Nanobody design against a Lactobacillus PRD domain

An arginine projects from a helix of the target, a PRD domain-containing protein from Lactobacillus, next to a nonpolar patch of leucine, phenylalanine and tyrosine. The binder is a nanobody that covers this site with its three CDR loops and part of its framework. All structures and binding effects described here come from computation, and none has been measured in a laboratory.

Target sequence: MQITNLISGIISIIQFQYKLTLDTNSFNYSRFITHLRILLVRLLRNHPNPNQKLDPSLLSFMKIKYNKAYDTAERIATYLHSKMGWTLDSDDKFYLVLHIFRVTSRQEK

Starting nanobody: QVQLVESGGGLVQSGDSLRLSCTASGRLSDMPDVGWYRQAPGKRRELVADISLSGKAIYADSVKGRFTISRDNTKDTVYLQMNSLKPEDTAVYYCNALGIRNLRDYWGKGTQVTVSS

Co-folded model of the target and the binder:
């Protein structure tokens, strides 16, 4: 499976949305790639999520307060669905928003 | 304004176990991403283990099967059980938490783990 190609597409979406180039030598980038690979591998293996779910209000909070990261995560979700037929659940979206915010913090101008 | 305080580091021999603790000054249930990182001299800080609010843990390949991360939200504490320690595990170990309200990373000052042969 072409996880590397999906990662490249995701990085392109983030860089386009934020009008920036991520520093591939930074700790923040390495941390983001690590979490992203784990998400993609889980989706590829079709692992079910556990019964314990996050409070739905957390994702709503993220949409309002961190709108740009939330919109970027939604574009990534659409991209993954288009390429692989995967559907991200709300927990996956929440953590994707968190990781996008983390990797773009201090790099947005 | 979260403070993280690590403890449990020390000098041990190869094959020994250690348990690291990280206590947060804020509610751990408000921290959706909590984990342990380490930095050996001359190397980059790297992920060791991470645990979500739902209790899903991830591990670096180099520690899988030997280390276990857990969180106790009633004590606002995250643990790292390190078994079968190797000299390659020698590093400063840092606790990290992400605060949900401002999405800022908080870091502890670190605790030294030294594994002699």
């Amino acid at each position: 499976m072409q996880i590397t190609n999906l990662i490249s597409g995701i990085i392109s979406i983030i860089q386009f949305q934020y009008k920036l180039t991520l520093d591939t030598n930074s700790f923040n980038y390495s941390r983001f790639i690590t979490h992203l690979r784990i998400l993609l591998v889980r989706l590829l293996r079709n692992h079910p999520n556990p019964n314990q779910k996050l409070d739905p209000s957390l994702l709503s909070f993220m949409k309002i307060k961190y709108n740009k990261a939330y919109d970027t995560a939604e574009r990534i979700a659409t991209y993954l669905h288009s390429k692989m037929g995967w559907t991200l659940d709300s927990d996956d979206k929440f953590y994707l928003v968190l990781h996008i915010f983390r990797v773009t913090s201090r790099q947005e101008k | 304004q979260v403070q993280l305080v690590e403890s449990g580091g020390g000098l041990v021999q190869s094959g020994d176990s250690l348990r690291l603790s990280c206590t947060a000054s804020g509610r751990l249930s408000d921290m959706p991403d909590v984990g342990w990182y380490r930095q050996a001299p001359g190397k980059r800080r790297e992920l060791v283990a991470d645990i979500s609010l739902s209790g899903k843990a991830i591990y670096a390949d180099s520690v899988k099967g030997r280390f276990t991360i857990s969180r106790d939200n009633t004590k606002d504490t995250v643990y790292l059980q390190m078994n079968s320690l190797k000299p390659e595990d020698t590093a400063v170990y840092y606790c990290n938490a992400l605060g949900i309200r401002n999405l800022r990373d908080y870091w502890g000052k670190g605790t030294q783990v030294t594994v002699s042969s």

Numbering is sequential along each chain and follows no antibody scheme. Each step changes binder residues and is compared with the working design, the best one up to that point.

The first step changes Pro32 to Ala in CDR1 and Asp105 to Trp in CDR3, and predicted binding stays about level. Proline lies against the target's Phe94, Tyr95 and Leu98, while alanine only grazes the last two. Tryptophan gives up aspartate's salt bridges to target Arg31 and Arg102, but rests on Phe27 and Arg31 and hydrogen bonds to Asn28. The pose shifts, and the gains may offset the losses. Neither change is kept.

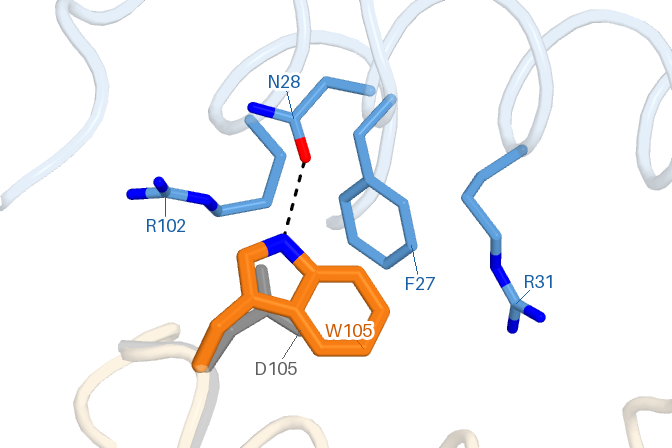
Asp105 to Trp near target Phe27, Asn28, Arg31 and Arg102, with the old side chain gray, the new one orange and target residues blue. Only one of the repeated predictions is pictured each time, with dashes for its possible hydrogen bonds; a bond that most other predictions lack is treated as absent in the text.

Changing Asp50 to Glu, Leu53 to Phe and Asn102 to Tyr gives a poorer predicted binder. The original residues hydrogen bond to the target's His35, Tyr95 and Tyr66, respectively, the latter two through backbone. All the replacements are larger, but the variant has no reliable pose to show whether crowding is responsible.

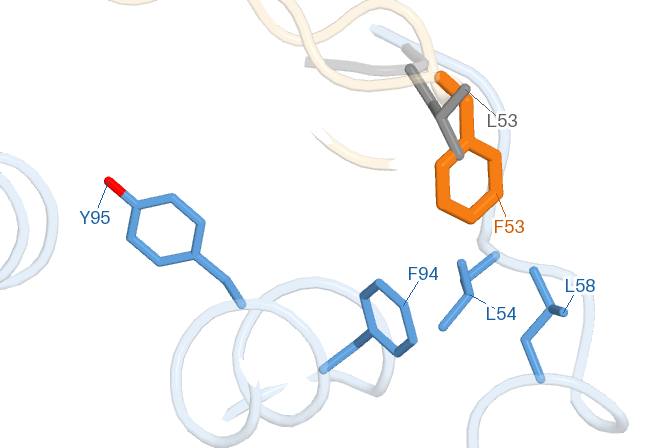
Leu53 to Phe beside target Leu54, Leu58, Phe94 and Tyr95.

Pro32 to Met, on its own, is predicted to diminish binding sharply. The model cannot place this variant with confidence. Proline fits against target Phe94, Tyr95 and Leu98, and a long side chain may simply lack room there, even a nonpolar one.

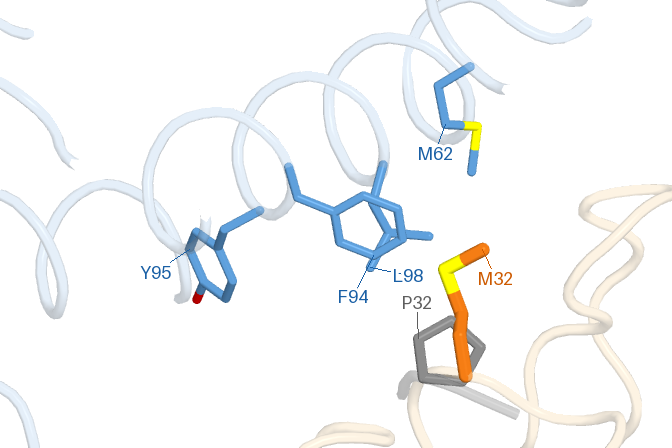
Pro32 to Met with target Met62, Phe94, Tyr95 and Leu98.

With Asp33 to Tyr and Arg101 to Ser, expected affinity hardly moves. Tyrosine trades a salt bridge to target Arg102 for packing against Tyr95 and Leu98, and several neighboring contacts lapse. Serine retains the backbone hydrogen bonds to target Lys65 and Tyr66, which do not call for an arginine side chain. The working design stays as it is.

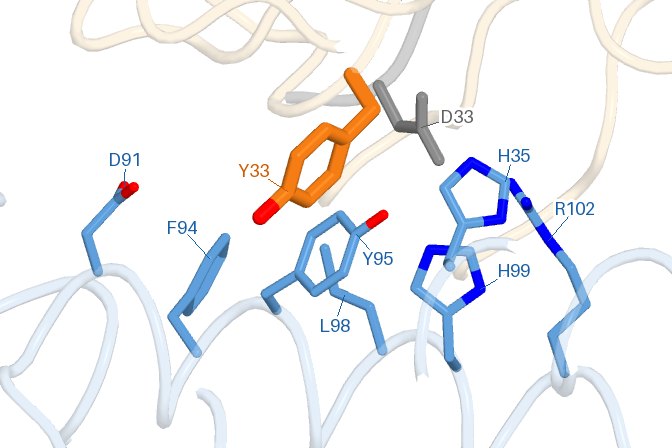
Asp33 to Tyr among target His35, Tyr95, Leu98 and Arg102.

Lys56 to Arg in CDR2 is expected to make a stronger binder. Lysine touches target Pro50 and sits near the like charge of Arg42. Arginine has the same positive neighbor, but it hydrogen bonds to target Asn49 and forms a salt bridge with Asp92. Its longer reach and broad guanidinium group probably explain the gain, and the change enters the working design.

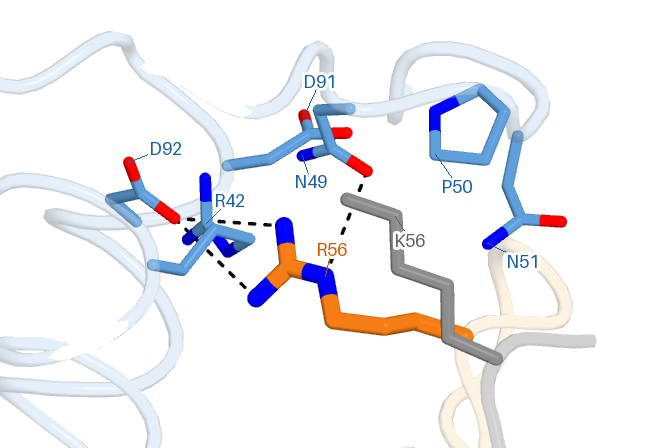
Lys56 to Arg near target Arg42, Asn49, Pro50 and Asp92.

The pairing of Pro32 to Tyr with Asp105 to Ile is far inferior by the score. No dependable pose emerges. Tyrosine brings bulk to the spot where methionine fares badly, and isoleucine cannot replace aspartate's charge pairing with target Arg31 and Arg102. Either could contribute.

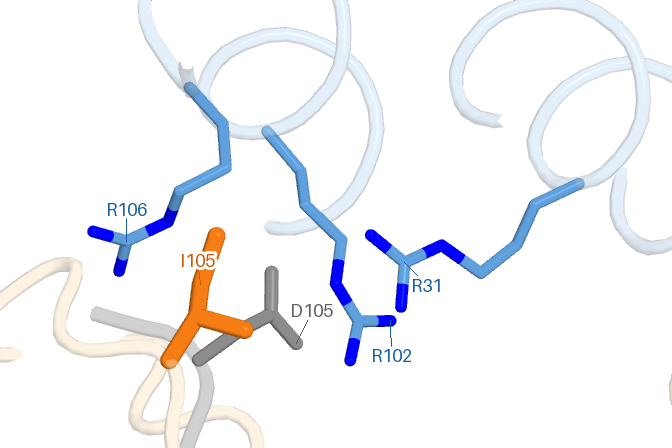
Asp105 to Ile, laid onto the earlier design's pose, with target Arg31, Arg102 and Arg106.

Pro32 to Thr together with Ser54 to Ala is expected to reduce affinity. Of proline's partners on the target, threonine retains only Leu98. Alanine settles against target Gln52, which serine merely brushes, and the binder's Leu53 loses its backbone hydrogen bond to target Tyr95. A looser hold on Tyr95 may be the cost, though the two changes cannot be separated.

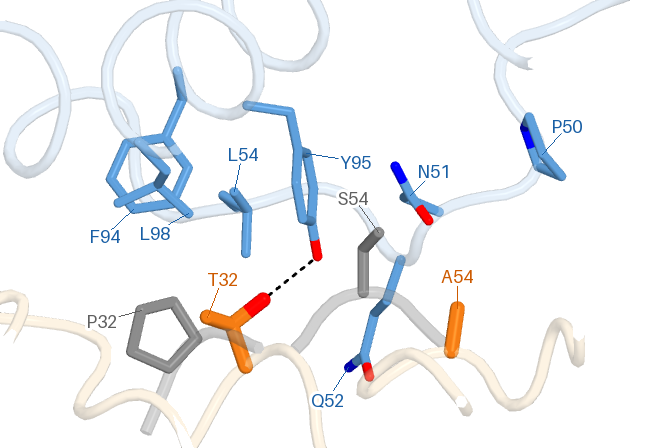
Pro32 to Thr and Ser54 to Ala near target Gln52, Phe94, Tyr95 and Leu98.

Three CDR3 changes, Arg101 to Pro, Arg104 to Pro and Asp105 to Ala, yield a much poorer predicted binder. Its placement is uncertain. Arg104 has no lasting target contact to lose, but prolines restrict the backbone and lack an amide hydrogen, so they may disturb the loop's hydrogen bonds to target Lys65 and Tyr66. Alanine also removes the charge that faces target Arg31 and Arg102.

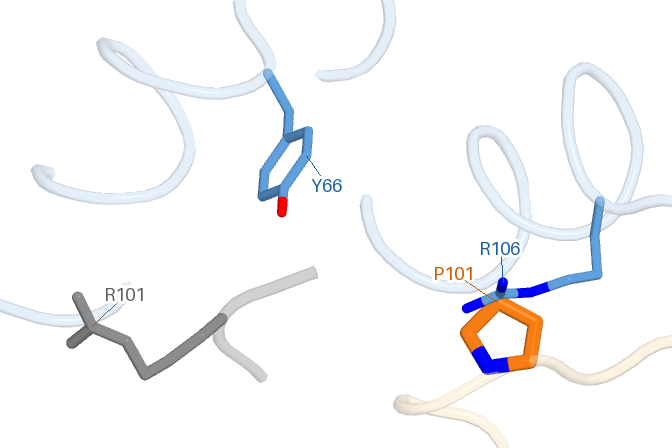
Arg101 to Pro, laid onto the earlier design's pose, with target Tyr66 and Arg106.

Ile58 to Thr in CDR2 leaves predicted binding essentially unchanged. Isoleucine touches target His35 and Ile38, and the smaller threonine keeps only Ile38. The binder's Arg56 also lets go of target Asn49. These contacts appear dispensable, and the change is not adopted at this step.

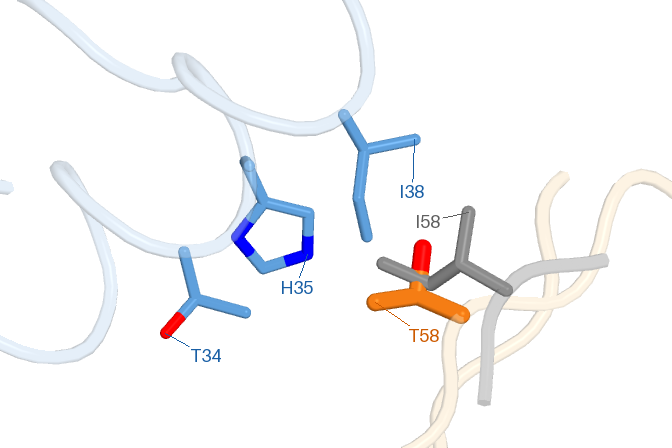
Ile58 to Thr beside target Thr34, His35 and Ile38.

After Leu53 to Thr, the design is expected to be a weaker binder. The backbone hydrogen bond to target Tyr95 survives, but the packing against target Leu54 goes. Although the binder's Arg56 gains a salt bridge to target Asp91, nonpolar contacts thin out elsewhere. A short, polar side chain seems a poor match for this hydrophobic corner.

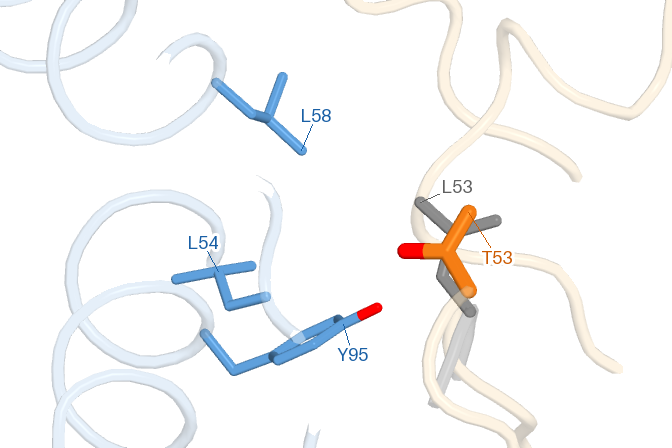
Leu53 to Thr with target Leu54, Leu58 and Tyr95.

Leu103 to Phe plus Asp105 to Tyr is predicted to diminish binding greatly. Leucine nestles among the target's Met62, Tyr66, Leu98 and Phe101, where a rigid ring might not fit, and tyrosine removes the salt bridges at position 105. With no trustworthy pose, the cause remains open, especially as the earlier variant with Trp105 holds level.

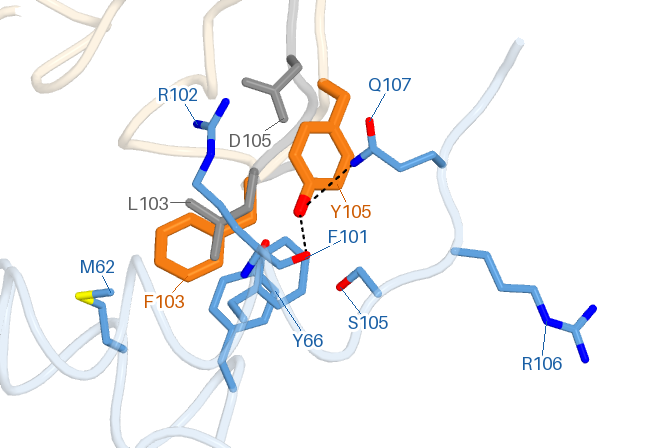
Leu103 to Phe and Asp105 to Tyr near target Met62, Tyr66, Phe101 and Arg102.

A variant with Asp33 to His, Asp50 to Pro and Asn102 to Phe is expected to be a far weaker binder. It too lacks a well-defined pose. It removes the acid paired with target Arg102 and puts proline into the strand facing target His35, which could distort the nanobody. The binder's Asn102 has only glancing contact with target Tyr66 and Phe101.

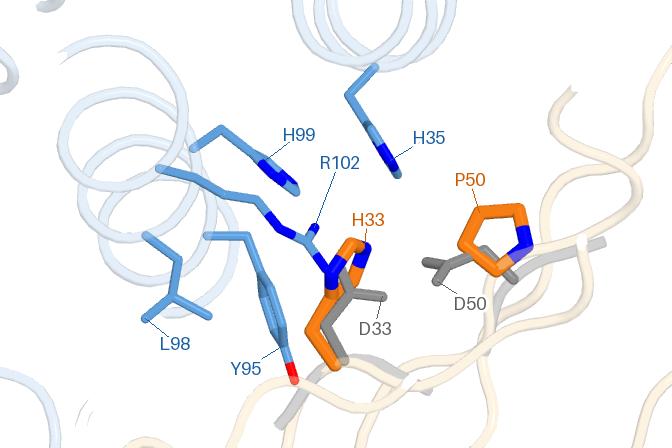
Asp33 to His and Asp50 to Pro, laid onto the earlier design's pose, near target His35, His99 and Arg102.

Asp33 to Glu, Leu53 to Ile and Ile58 to Thr together are predicted to boost binding. The longer glutamate keeps the salt bridge to target Arg102 and adds a hydrogen bond to His99. Isoleucine leaves target Leu54 and Tyr95 for Leu58 and Phe94, while threonine stays on Ile38. The binder's Ser54 and Arg56 both engage target Asp91, as its Pro32 and Ser52 release Tyr95. Since Thr58 alone makes little difference, the benefit probably involves the other changes. All three are carried forward.

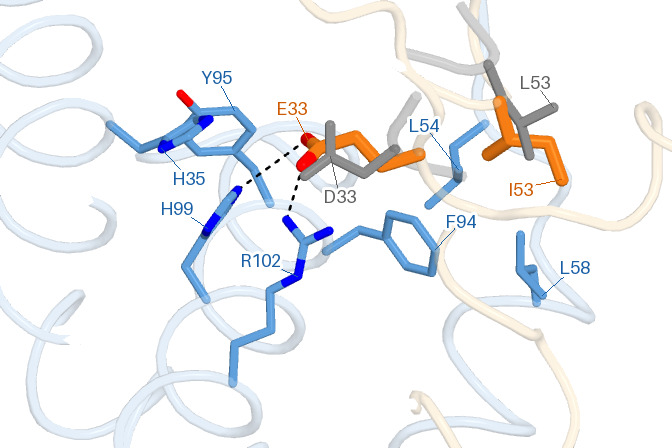
Asp33 to Glu and Leu53 to Ile with target Leu58, Phe94, His99 and Arg102.

Leu103 to Arg is inferior by the score. Arginine still lies along target Tyr66 and Phe101, and it hydrogen bonds to the backbone of Lys65, but it leaves Met62 and Leu98. The binder's Ile53 also loses its packing on target Leu58 and Phe94. A charged side chain is probably a poor substitute for leucine in this nonpolar pocket.

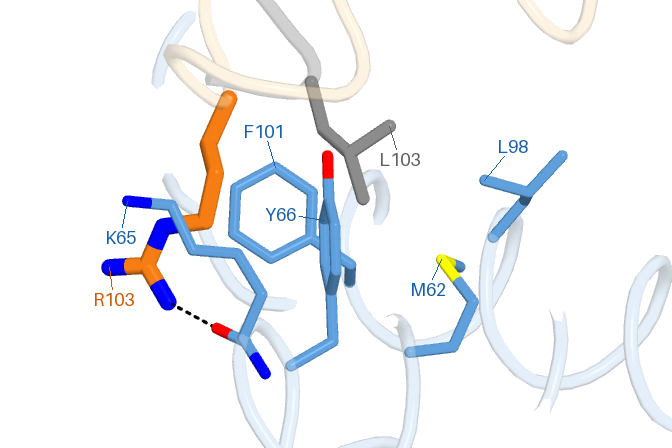
Leu103 to Arg among target Met62, Lys65, Tyr66, Leu98 and Phe101.

Changing Leu98 to Ile and Arg101 to Val produces a poorer predicted binder. The binder's Leu98 touches both Leu98 and Arg102 of the target, whereas isoleucine reaches only Arg102. Valine keeps the backbone hydrogen bond to target Tyr66 and drops the one to Lys65. Both new residues branch close to the backbone, which may suit this loop less well.

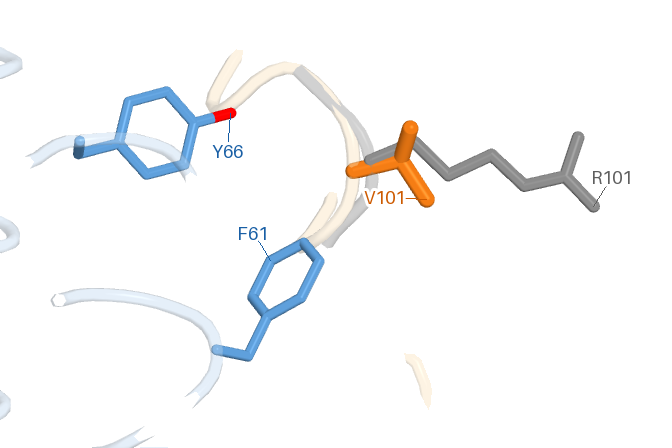
Arg101 to Val with target Phe61 and Tyr66.

Pro32 to Ala combined with Ile100 to Leu is expected to enhance affinity. Alanine holds on to target Leu98 but not Phe94, and leucine moves the contact at position 100 from target Phe61 to Leu58. The binder's Leu103 gives up target Leu98 and gains a backbone hydrogen bond to Gln107. The loops may seat better, though neither change is tested alone. Both join the working design.

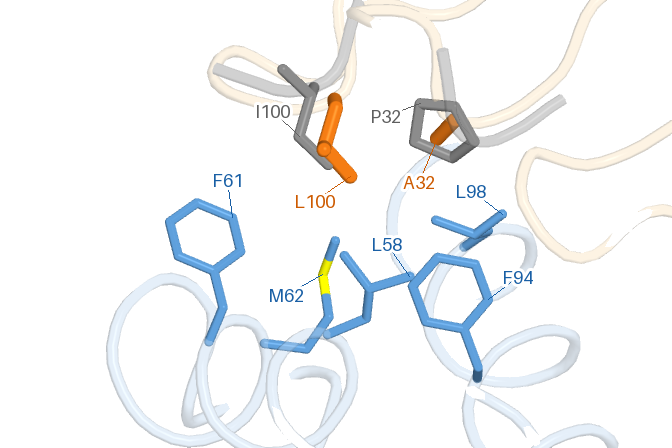
Ile100 to Leu and Pro32 to Ala near target Leu58, Phe61, Phe94 and Leu98.

Leu98 to Glu with Arg104 to Leu is predicted to diminish binding severely. Glutamate stays against target Leu98 and forms salt bridges with Arg102 and Arg106, while Leu104 loses arginine's faint contact with target Gln107. The new bridges give no hint of the result. One possible cost is burying a charge beside a leucine, and the binder's Glu33 also loses its hydrogen bond to target His99.

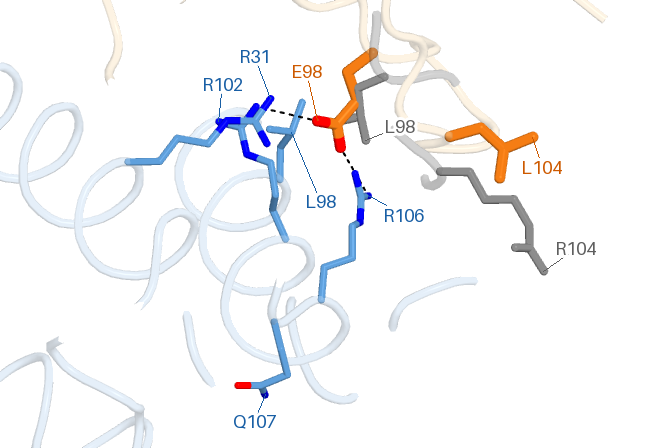
Leu98 to Glu and Arg104 to Leu with target Leu98, Arg102, Arg106 and Gln107.

Glu33 to Leu, Arg56 to Glu and Leu100 to Gln give a much poorer predicted binder. Leucine at 33 touches target Tyr95 but abandons His99 and Arg102. Glutamate at 56 pairs with target Arg42, relieving the like-charge contact, yet forfeits the bridges to Asp91 and Asp92. Glutamine brings a polar group to target Leu58. Pairing with Arg42 apparently cannot make up for the combined losses.

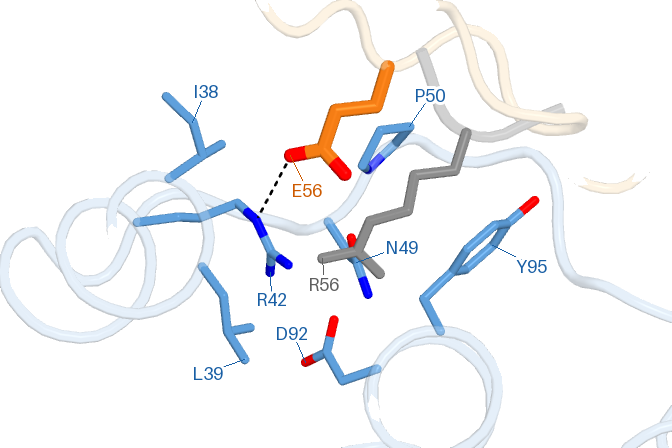
Arg56 to Glu near target Arg42, Asp92 and Tyr95.

Asp105 to Glu makes little difference to expected affinity. The longer acid retains the salt bridges to target Arg31 and Arg102, while the binder's Leu98 and Leu103 lose their contacts with target Leu98 and Gln107, respectively. Either acid seems to serve, and aspartate stays.

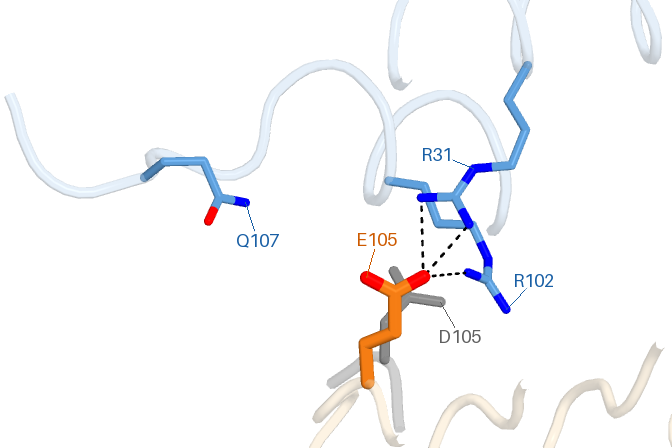
Asp105 to Glu with target Arg31, Arg102 and Gln107.

The best design overall carries Pro32 to Ala, Asp33 to Glu, Leu53 to Ile, Lys56 to Arg, Ile58 to Thr and Ile100 to Leu. It is expected to be a far stronger binder than the starting nanobody, and its interface is modelled with confidence.

Final nanobody: QVQLVESGGGLVQSGDSLRLSCTASGRLSDMAEVGWYRQAPGKRRELVADISISGRATYADSVKGRFTISRDNTKDTVYLQMNSLKPEDTAVYYCNALGLRNLRDYWGKGTQVTVSS

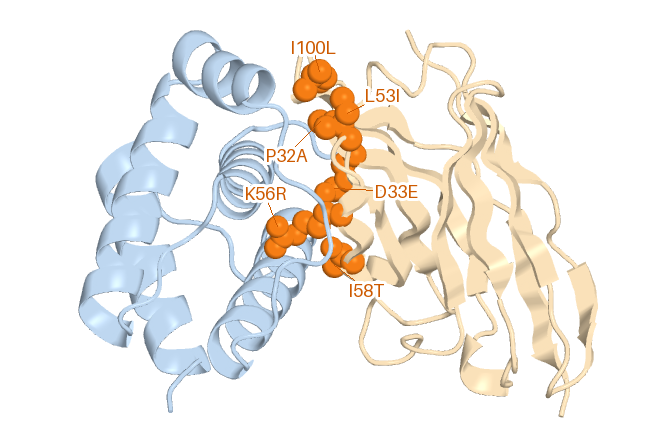
The final complex, with the target pale blue, the binder pale orange and side chains that differ from the start as orange spheres.

The predictions favor acids at binder positions 33 and 105 around the target's Arg102, with Glu33 also reaching His99 and Asp105 reaching Arg31, although variants with an aromatic at either position can break even. At 56 they favor arginine, which pairs with target Asp91 and Asp92 despite the nearby Arg42.

The target's nonpolar surface is best met by medium aliphatic side chains: Ile53 against Leu58 and Phe94, Leu98 against its namesake, Leu100 against Leu58, and Leu103 among Met62, Tyr66 and Phe101. Position 32 does best when small, and 58 accepts isoleucine or threonine. The framework's Tyr37, Arg45 and Trp107 cover target Phe27, but no step varies them.

The predictions argue against bulk at 32, threonine at 53 and arginine at 103. On the weaker evidence of combined changes, they also disfavor an acid at 56 or 98 and new prolines in CDR3 or at 50. A new salt bridge is no assurance of better predicted binding when it comes at the expense of the surrounding fit.